# Side-chain changes in a nanobody modelled against a Halomicrobium blue copper domain

The nanobody covered a surface of the Halomicrobium blue (type 1) copper domain protein formed by several strands, the adjoining loops and a short helix. This surface mixed small and hydrophobic side chains with hydroxyl groups and aspartates.

Target sequence: MLGTGVLGGCLSDSRDRTIAVGPGHRTVFEPEAVTVPSGATITWVLKSDNHNVVPATVPAGSDWEGTPGRPSITYGSGYSYETTFTISGTYDYFCQPHVDAGMTGSVVVE

Starting nanobody: QVQLVESGGGSVQAGGSLRLSCAASGSVTRSMIMAWFRQAPGKGREGVAVIFANPHYADAVKGRFTISQDNAKNTLYLQMNSLKPEDTAMYYCAAKEPGIVLRDWSNVDEYDYWGQGTQVTVSS

In silico complex, binder last:
Amino acid sequence: MLGTGVLGGCLSDSRDRTIAVGPGHRTVFEPEAVTVPSGATITWVLKSDNHNVVPATVPAGSDWEGTPGRPSITYGSGYSYETTFTISGTYDYFCQPHVDAGMTGSVVVE
Amino acid sequence: QVQLVESGGGSVQAGGSLRLSCAASGSVTRSMIMAWFRQAPGKGREGVAVIFANPHYADAVKGRFTISQDNAKNTLYLQMNSLKPEDTAMYYCAAKEPGIVLRDWSNVDEYDYWGQGTQVTVSS
Repeated sequence: MLGTGVLGGCLSDSRDRTIAVGPGHRTVFEPEAVTVPSGATITWVLKSDNHNVVPATVPAGSDWEGTPGRPSITYGSGYSYETTFTISGTYDYFCQPHVDAGMTGSVVVE
Repeated sequence: QVQLVESGGGSVQAGGSLRLSCAASGSVTRSMIMAWFRQAPGKGREGVAVIFANPHYADAVKGRFTISQDNAKNTLYLQMNSLKPEDTAMYYCAAKEPGIVLRDWSNVDEYDYWGQGTQVTVSS
């Protein structure tokens, strides 16, 4: 920590979070739930094939749509999707191919 | 097609508790969003609680009501504690098909399936 090159104003905002999608071929978002301040950017990184991010419930006023295209459209390992959340509240989402296996997640925006 | 059947309603004195159940059958999936609504006499149908991964509640019931579900039994629950006369209403179970995001969980028009309701009466 002391004397390192990692200081406030570095290359990334410390409030941003990364979510692994299907790591180790497990049907999970990891971490399953995150809490971030308003204005934080969340990045989903696919670690295996046949996943997407589909919103289930979102706060009033949010226009978040998840990964591009219809919920039947899926993506493969290495795909990255990000969005910045501004409206406070809880955003619940799922992976459509794996929702019956319990592949769901949440972002709480304070 | 999904069928929803509520049960567990009844009469109780203020301060009492009731637990409502909603049995879902037919083409039920884990991706469906489930909710409780209520309608008092002469009033519109209003949202009480909704659940998918996380629960959300109307302000009037926060801290007193708990929504939960048992996916193995396709059953939605509403635990109602510290009941008040103003909780008197017909309580309805509702479900929404997956794939279209729910942006206003308390809007009756967002839901595809409805039960016939179970009456809750809270006397002072």

Nothing was measured in a laboratory: all structures were computed, and each effect was judged from a model's assessment of the interface. Residues were numbered sequentially along each chain, without an antibody numbering scheme.

In the starting model, CDR1 reached target Ala56, Thr57, Val99 and Asp100. CDR2 lay across Ala56 and the strands bearing Thr90, Asp92, Phe94, Thr104 and Ser106, while CDR3 followed the segment from Pro55 to Trp64. Each candidate was made from, and compared with, the incumbent, meaning the best design so far.

## Leu102Asn

Leu102Asn, in CDR3, underperformed the starting design by a wide margin in silico. The leucine had packed against target Thr57 while its backbone hydrogen-bonded to the backbones of Ala56 and Val58. The candidate could not be placed reliably, suggesting that a small polar amide was a poor substitute for that hydrophobic packing.

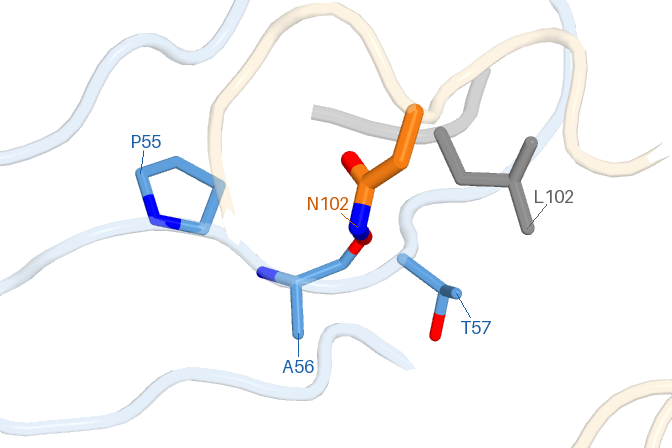
Binder Leu102Asn beside target Pro55, Ala56 and Thr57, with the old side chain gray, the new one orange and target residues blue. The close-ups each come from a single predicted structure, whose polar contacts are dashed; the text counts only contacts that most of the models share.

## Val108Ser

Val108Ser left predicted affinity essentially unchanged and was not kept. Neither valine nor the more polar serine made a persistent target contact from this CDR3 position.

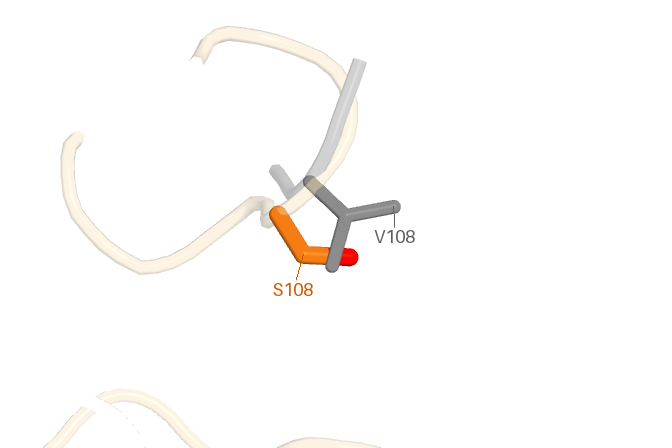
Binder Val108Ser, with no target residue near enough to draw.

## Asn107Asp

Asn107Asp performed on a par with the incumbent in silico and was set aside. The change added a negative charge to CDR3, but neither side chain engaged the target consistently.

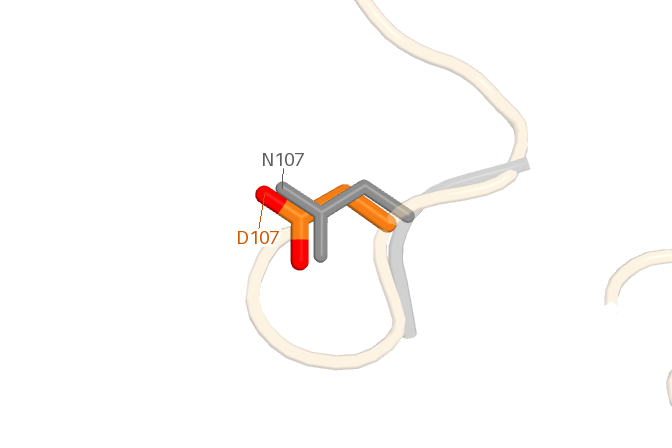
Binder Asn107Asp, with no target residue within drawing range.

## Arg103His

Arg103His was expected to reduce affinity. The CDR3 arginine had packed against target Val58 and Asp63 and hydrogen-bonded to the backbones of Ser62 and Trp64. Histidine retained only the Val58 and Ser62 contacts, probably because it was shorter, and binder Arg30 also lost its hydrogen bonds to target Asp100.

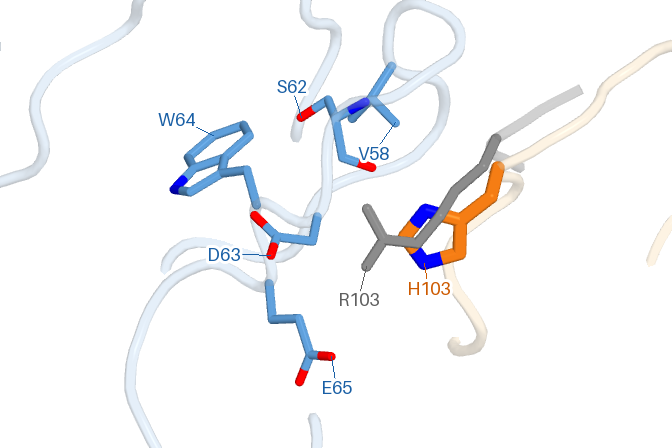
Binder Arg103His with target Val58, Ser62, Asp63 and Trp64.

## Ile33Trp

With Ile33Trp, the nanobody greatly underperformed in silico. The CDR1 isoleucine had rested on target Ala56 and Thr57, whereas tryptophan yielded no dependable model of the complex. The indole ring may have been too bulky for this site.

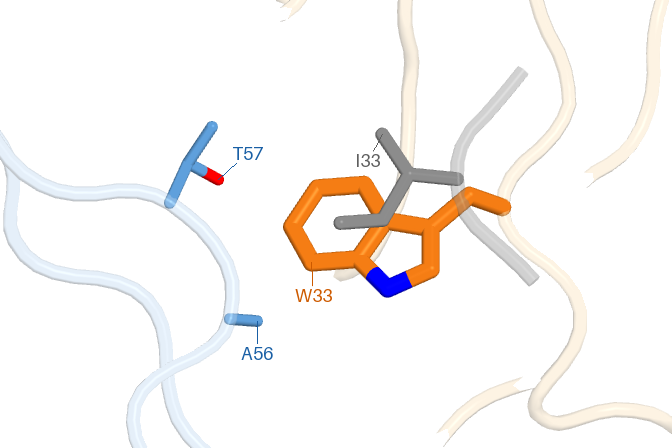
Binder Ile33Trp next to target Ala56 and Thr57.

## Phe52Val

A large reduction in affinity was expected from Phe52Val. The CDR2 phenylalanine had bridged target Ala56, Phe94 and Thr104, and without it the binding arrangement became uncertain. Valine presumably could not span the same surface.

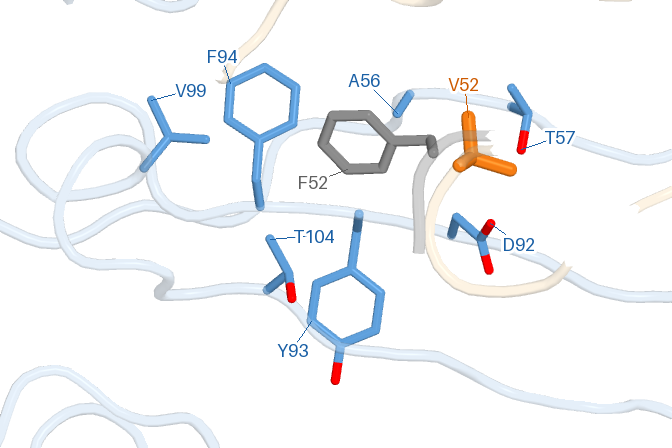
The Phe52Val variant laid onto the earlier design's pose, with target Ala56, Phe94 and Thr104.

## Ile33Tyr

Ile33Tyr underperformed severely in silico. Tyrosine touched target Ala56 but gave up Thr57, and binder Arg30 lost its backbone hydrogen bond to Asp100, although binder His56 gained a bond to Asp92. Together with the tryptophan result, this suggested that aromatic rings fitted poorly here.

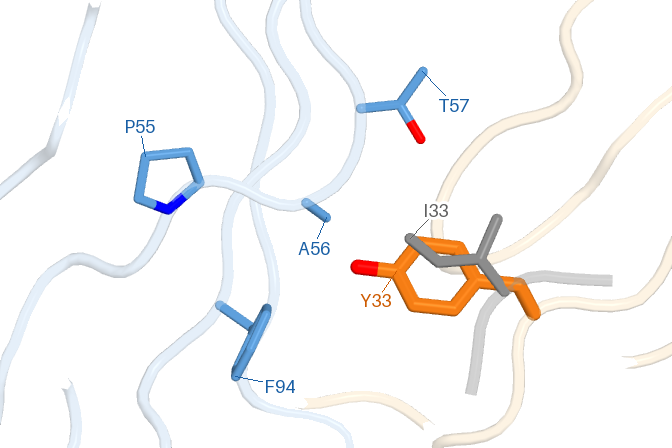
Binder Ile33Tyr with target Pro55, Ala56, Thr57 and Phe94.

## Arg30Ser

Arg30Ser was predicted to reduce affinity. The CDR1 arginine had packed against target Asp100 and hydrogen-bonded to it through both backbone and side chain. Serine still bonded to Asp100 but no longer packed there, so its small size was a plausible cause.

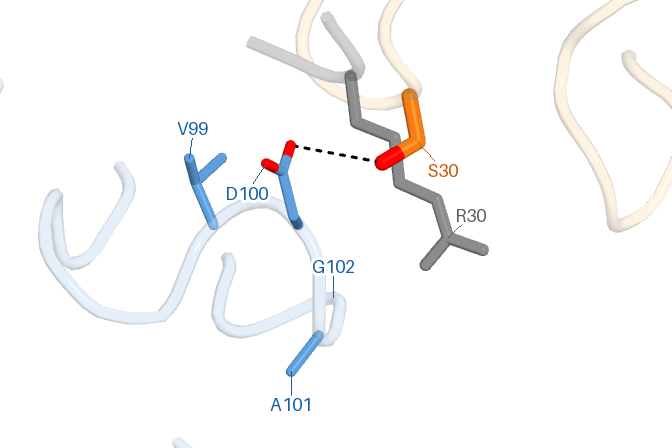
Binder Arg30Ser near target Val99, Asp100, Ala101 and Gly102.

## Pro98Val/Asn107Asp

Pro98Val/Asn107Asp outperformed the starting design in silico and became the incumbent. In CDR3, Pro98 had made no lasting target contact, whereas Val98 packed against target Phe94. Asp107 stayed clear of the target and had been neutral alone, which pointed to the added hydrophobic contact as the likely benefit.

Elsewhere, binder Thr29 gained a hydrogen bond to target Asp100, while Arg30 lost its bonds to that residue and packed against Gly102. Binder Asn54 stopped packing on target Asp92.

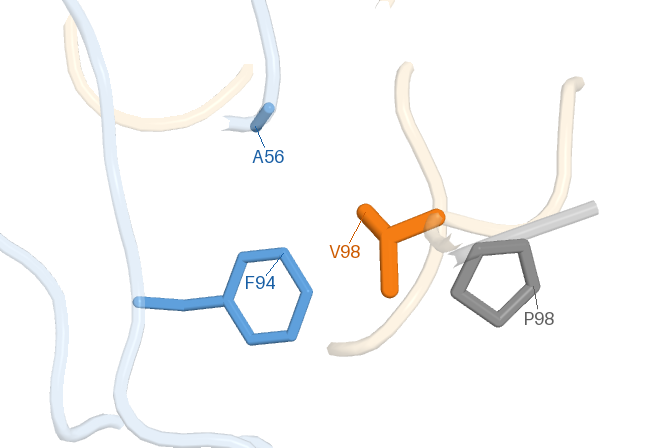
Binder Pro98Val with target Ala56 and Phe94.

## Leu102Asn on the Val98/Asp107 background

In this background, Leu102Asn was expected to reduce affinity sharply. Asparagine preserved the backbone bonds to target Ala56 and Val58 and the contact with Thr57, and binder Arg103 gained a bond to the Trp64 backbone. However, binder Ile33 and Val101 lost their packing on Thr57, and Thr29 its bond to Asp100. Leucine may therefore have supported the hydrophobic packing around Thr57.

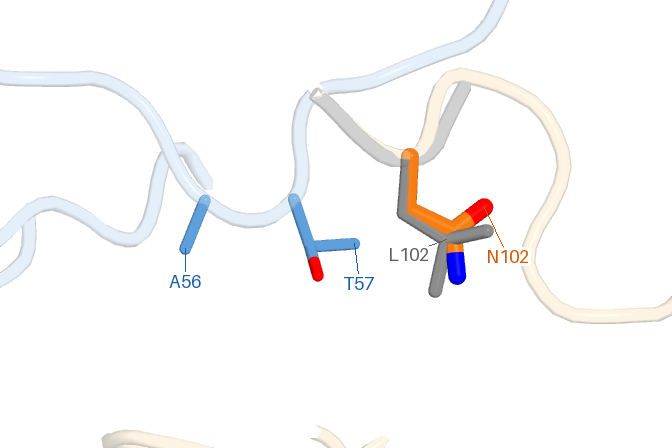
Binder Leu102Asn against target Ala56 and Thr57.

## Ser31Thr

Ser31Thr made no appreciable difference in silico and was not retained. The CDR1 serine had touched target Val99, whereas threonine touched Asp100, apparently an even exchange between similar hydroxyl-bearing residues.

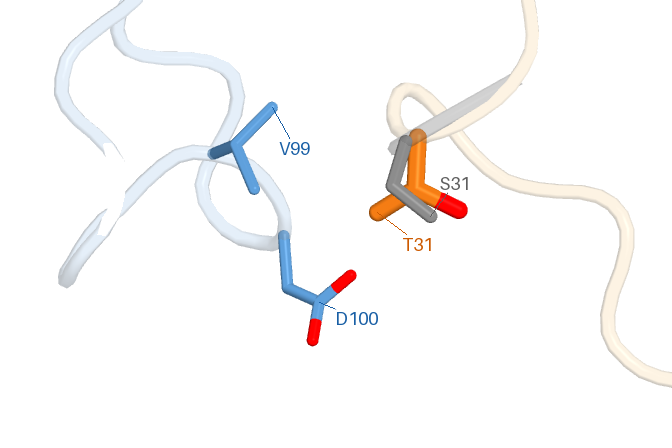
Binder Ser31Thr beside target Val99 and Asp100.

## Leu102Pro

Predicted affinity fell steeply with Leu102Pro. Leucine's contacts with target Ala56, Thr57 and Val58 gave way to a complex that could not be modelled with confidence. Proline lacks both leucine's reach and a backbone amide hydrogen, so it probably compromised packing and backbone pairing together.

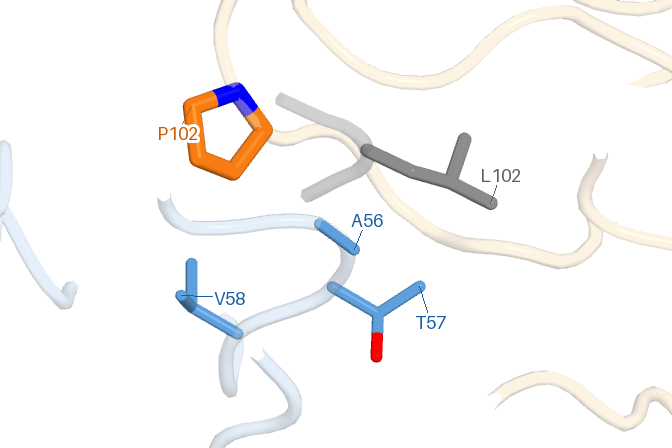
The Leu102Pro variant laid onto the earlier design's pose, with target Ala56, Thr57 and Val58.

## Phe52Ile

Phe52Ile heavily underperformed the incumbent in silico. As with valine, no trustworthy arrangement emerged once the ring lying on target Ala56, Phe94 and Thr104 was removed. Hydrophobicity alone seemed insufficient, implying a need for a broad, flat side chain.

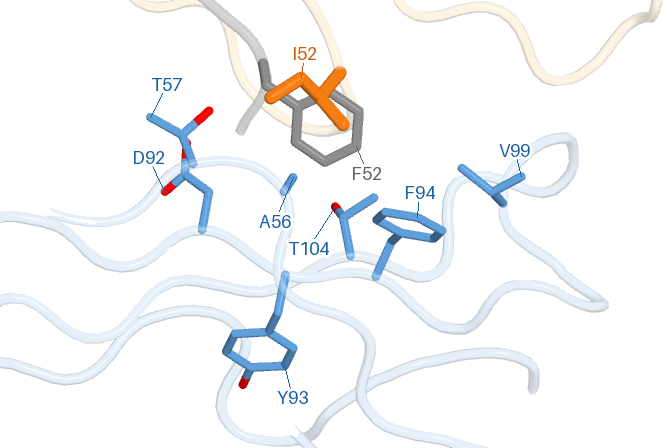
Binder Phe52Ile among target Ala56, Asp92, Phe94 and Thr104.

## Asn54Ser

Asn54Ser was expected to enhance affinity and was carried forward. The CDR2 asparagine had packed on target Thr90 and hydrogen-bonded to Asp92 and Ser106. Serine kept only the backbone and side-chain bonds to Asp92, while binder Thr29 lost its bond to Asp100 and Arg30 its packing on Gly102. These losses did not explain the gain, although a smaller polar residue may have fitted more easily.

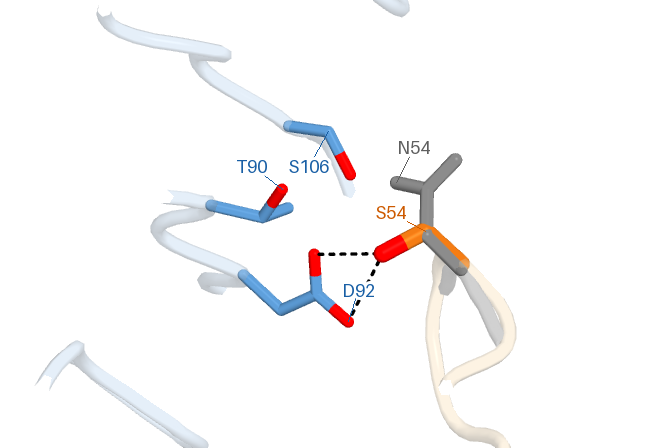
Binder Asn54Ser with target Thr90, Asp92 and Ser106.

## His56Gln

The His56Gln candidate outperformed the incumbent in silico and replaced it. The CDR2 histidine had only grazed target Thr90, whereas glutamine packed against it, perhaps helped by its flexibility. Binder Ser54 also exchanged its side-chain bond to target Asp92 for one to Ser106.

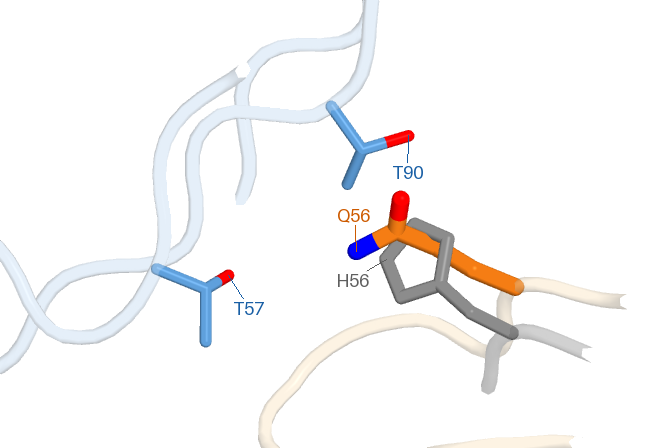
Binder His56Gln near target Thr57 and Thr90.

## Val101Tyr

Val101Tyr was expected to reduce affinity greatly. Tyrosine kept the CDR3 valine's contacts with target Pro55 and Val58 and added Ala56. Binder Ser54 regained its side-chain bond to Asp92, but Phe52 lost packing there. The contacts did not account for so large a decline, though the ring may have crowded the neighboring backbone pairing.

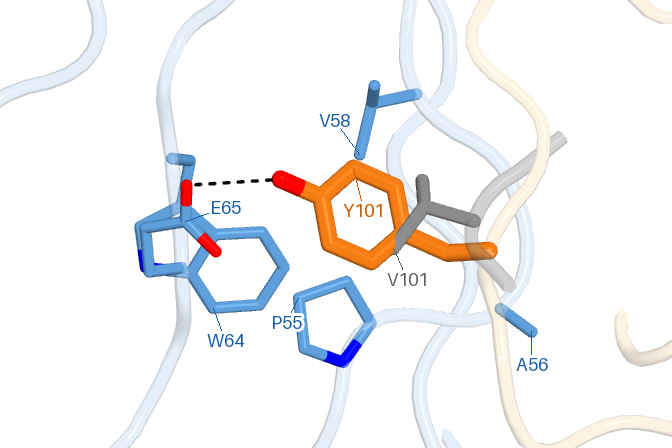
Binder Val101Tyr with target Pro55, Ala56, Val58 and Trp64.

## Arg30Tyr

Arg30Tyr roughly matched the incumbent in silico and was not adopted. Arginine had packed on target Asp100 and bonded to the Ala101 backbone, whereas tyrosine packed across Asp100, Ala101 and Gly102. Given the earlier serine result, size appeared to matter more here than positive charge.

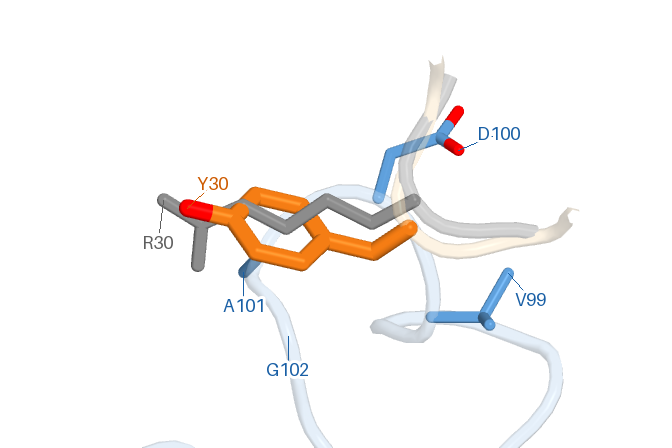
Binder Arg30Tyr alongside target Asp100, Ala101 and Gly102.

## Val98Met

The Val98Met candidate underperformed in silico. Methionine, like valine, packed against target Phe94. Binder Ser54 gained a bond to Asp92 and Val101 touched Ala56, but Phe52 lost its packing on Asp92. The cause was unclear, though the longer side chain may have disturbed Phe52, which shared the Phe94 surface.

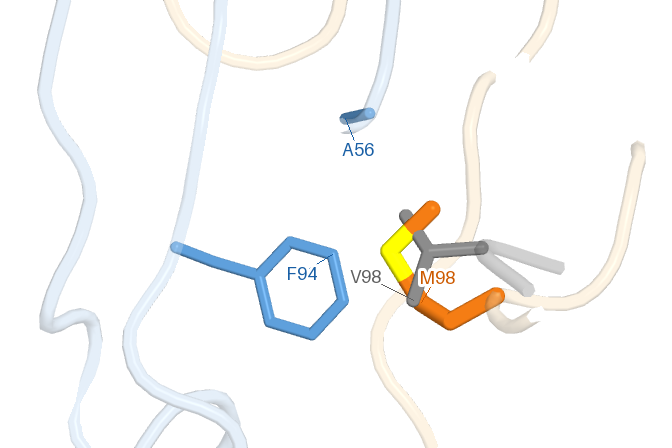
Binder Val98Met beside target Ala56 and Phe94.

## Best design and interface preferences

The best design carried Asn54Ser/His56Gln/Pro98Val/Asn107Asp. It far outperformed the starting nanobody in silico, and its interface was predicted with confidence.

Final sequence: QVQLVESGGGSVQAGGSLRLSCAASGSVTRSMIMAWFRQAPGKGREGVAVIFASPQYADAVKGRFTISQDNAKNTLYLQMNSLKPEDTAMYYCAAKEVGIVLRDWSDVDEYDYWGQGTQVTVSS

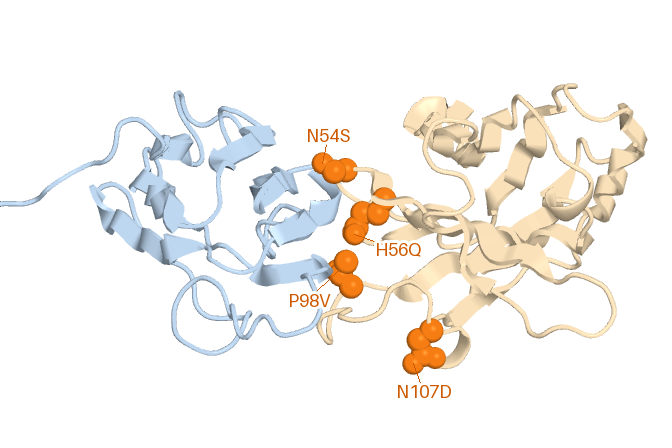
The whole final complex, with the target pale blue, the binder pale orange and the side chains that differ from the start as orange spheres.

The predictions favored a closely fitted hydrophobic center over target Ala56, Thr57 and Phe94. On the binder, this meant an aromatic ring at position 52, compact aliphatic residues at 33, 98 and 101, and leucine at 102, with its backbone paired to target Ala56 and Val58.

Around that center, the models preferred binder Ser54 near target Asp92 and Ser106, Gln56 against Thr90, and the long Arg103 reaching the Ser62 backbone. Binder position 30 suited a large residue, arginine or tyrosine, over target Asp100, while positions 31, 107 and 108 tolerated the changes tested.

The predictions most strongly disfavored aromatic bulk at binder 33 or 101, valine or isoleucine at 52, and asparagine or proline at 102. Serine at 30, methionine at 98 and histidine at 103 carried smaller but clear predicted costs.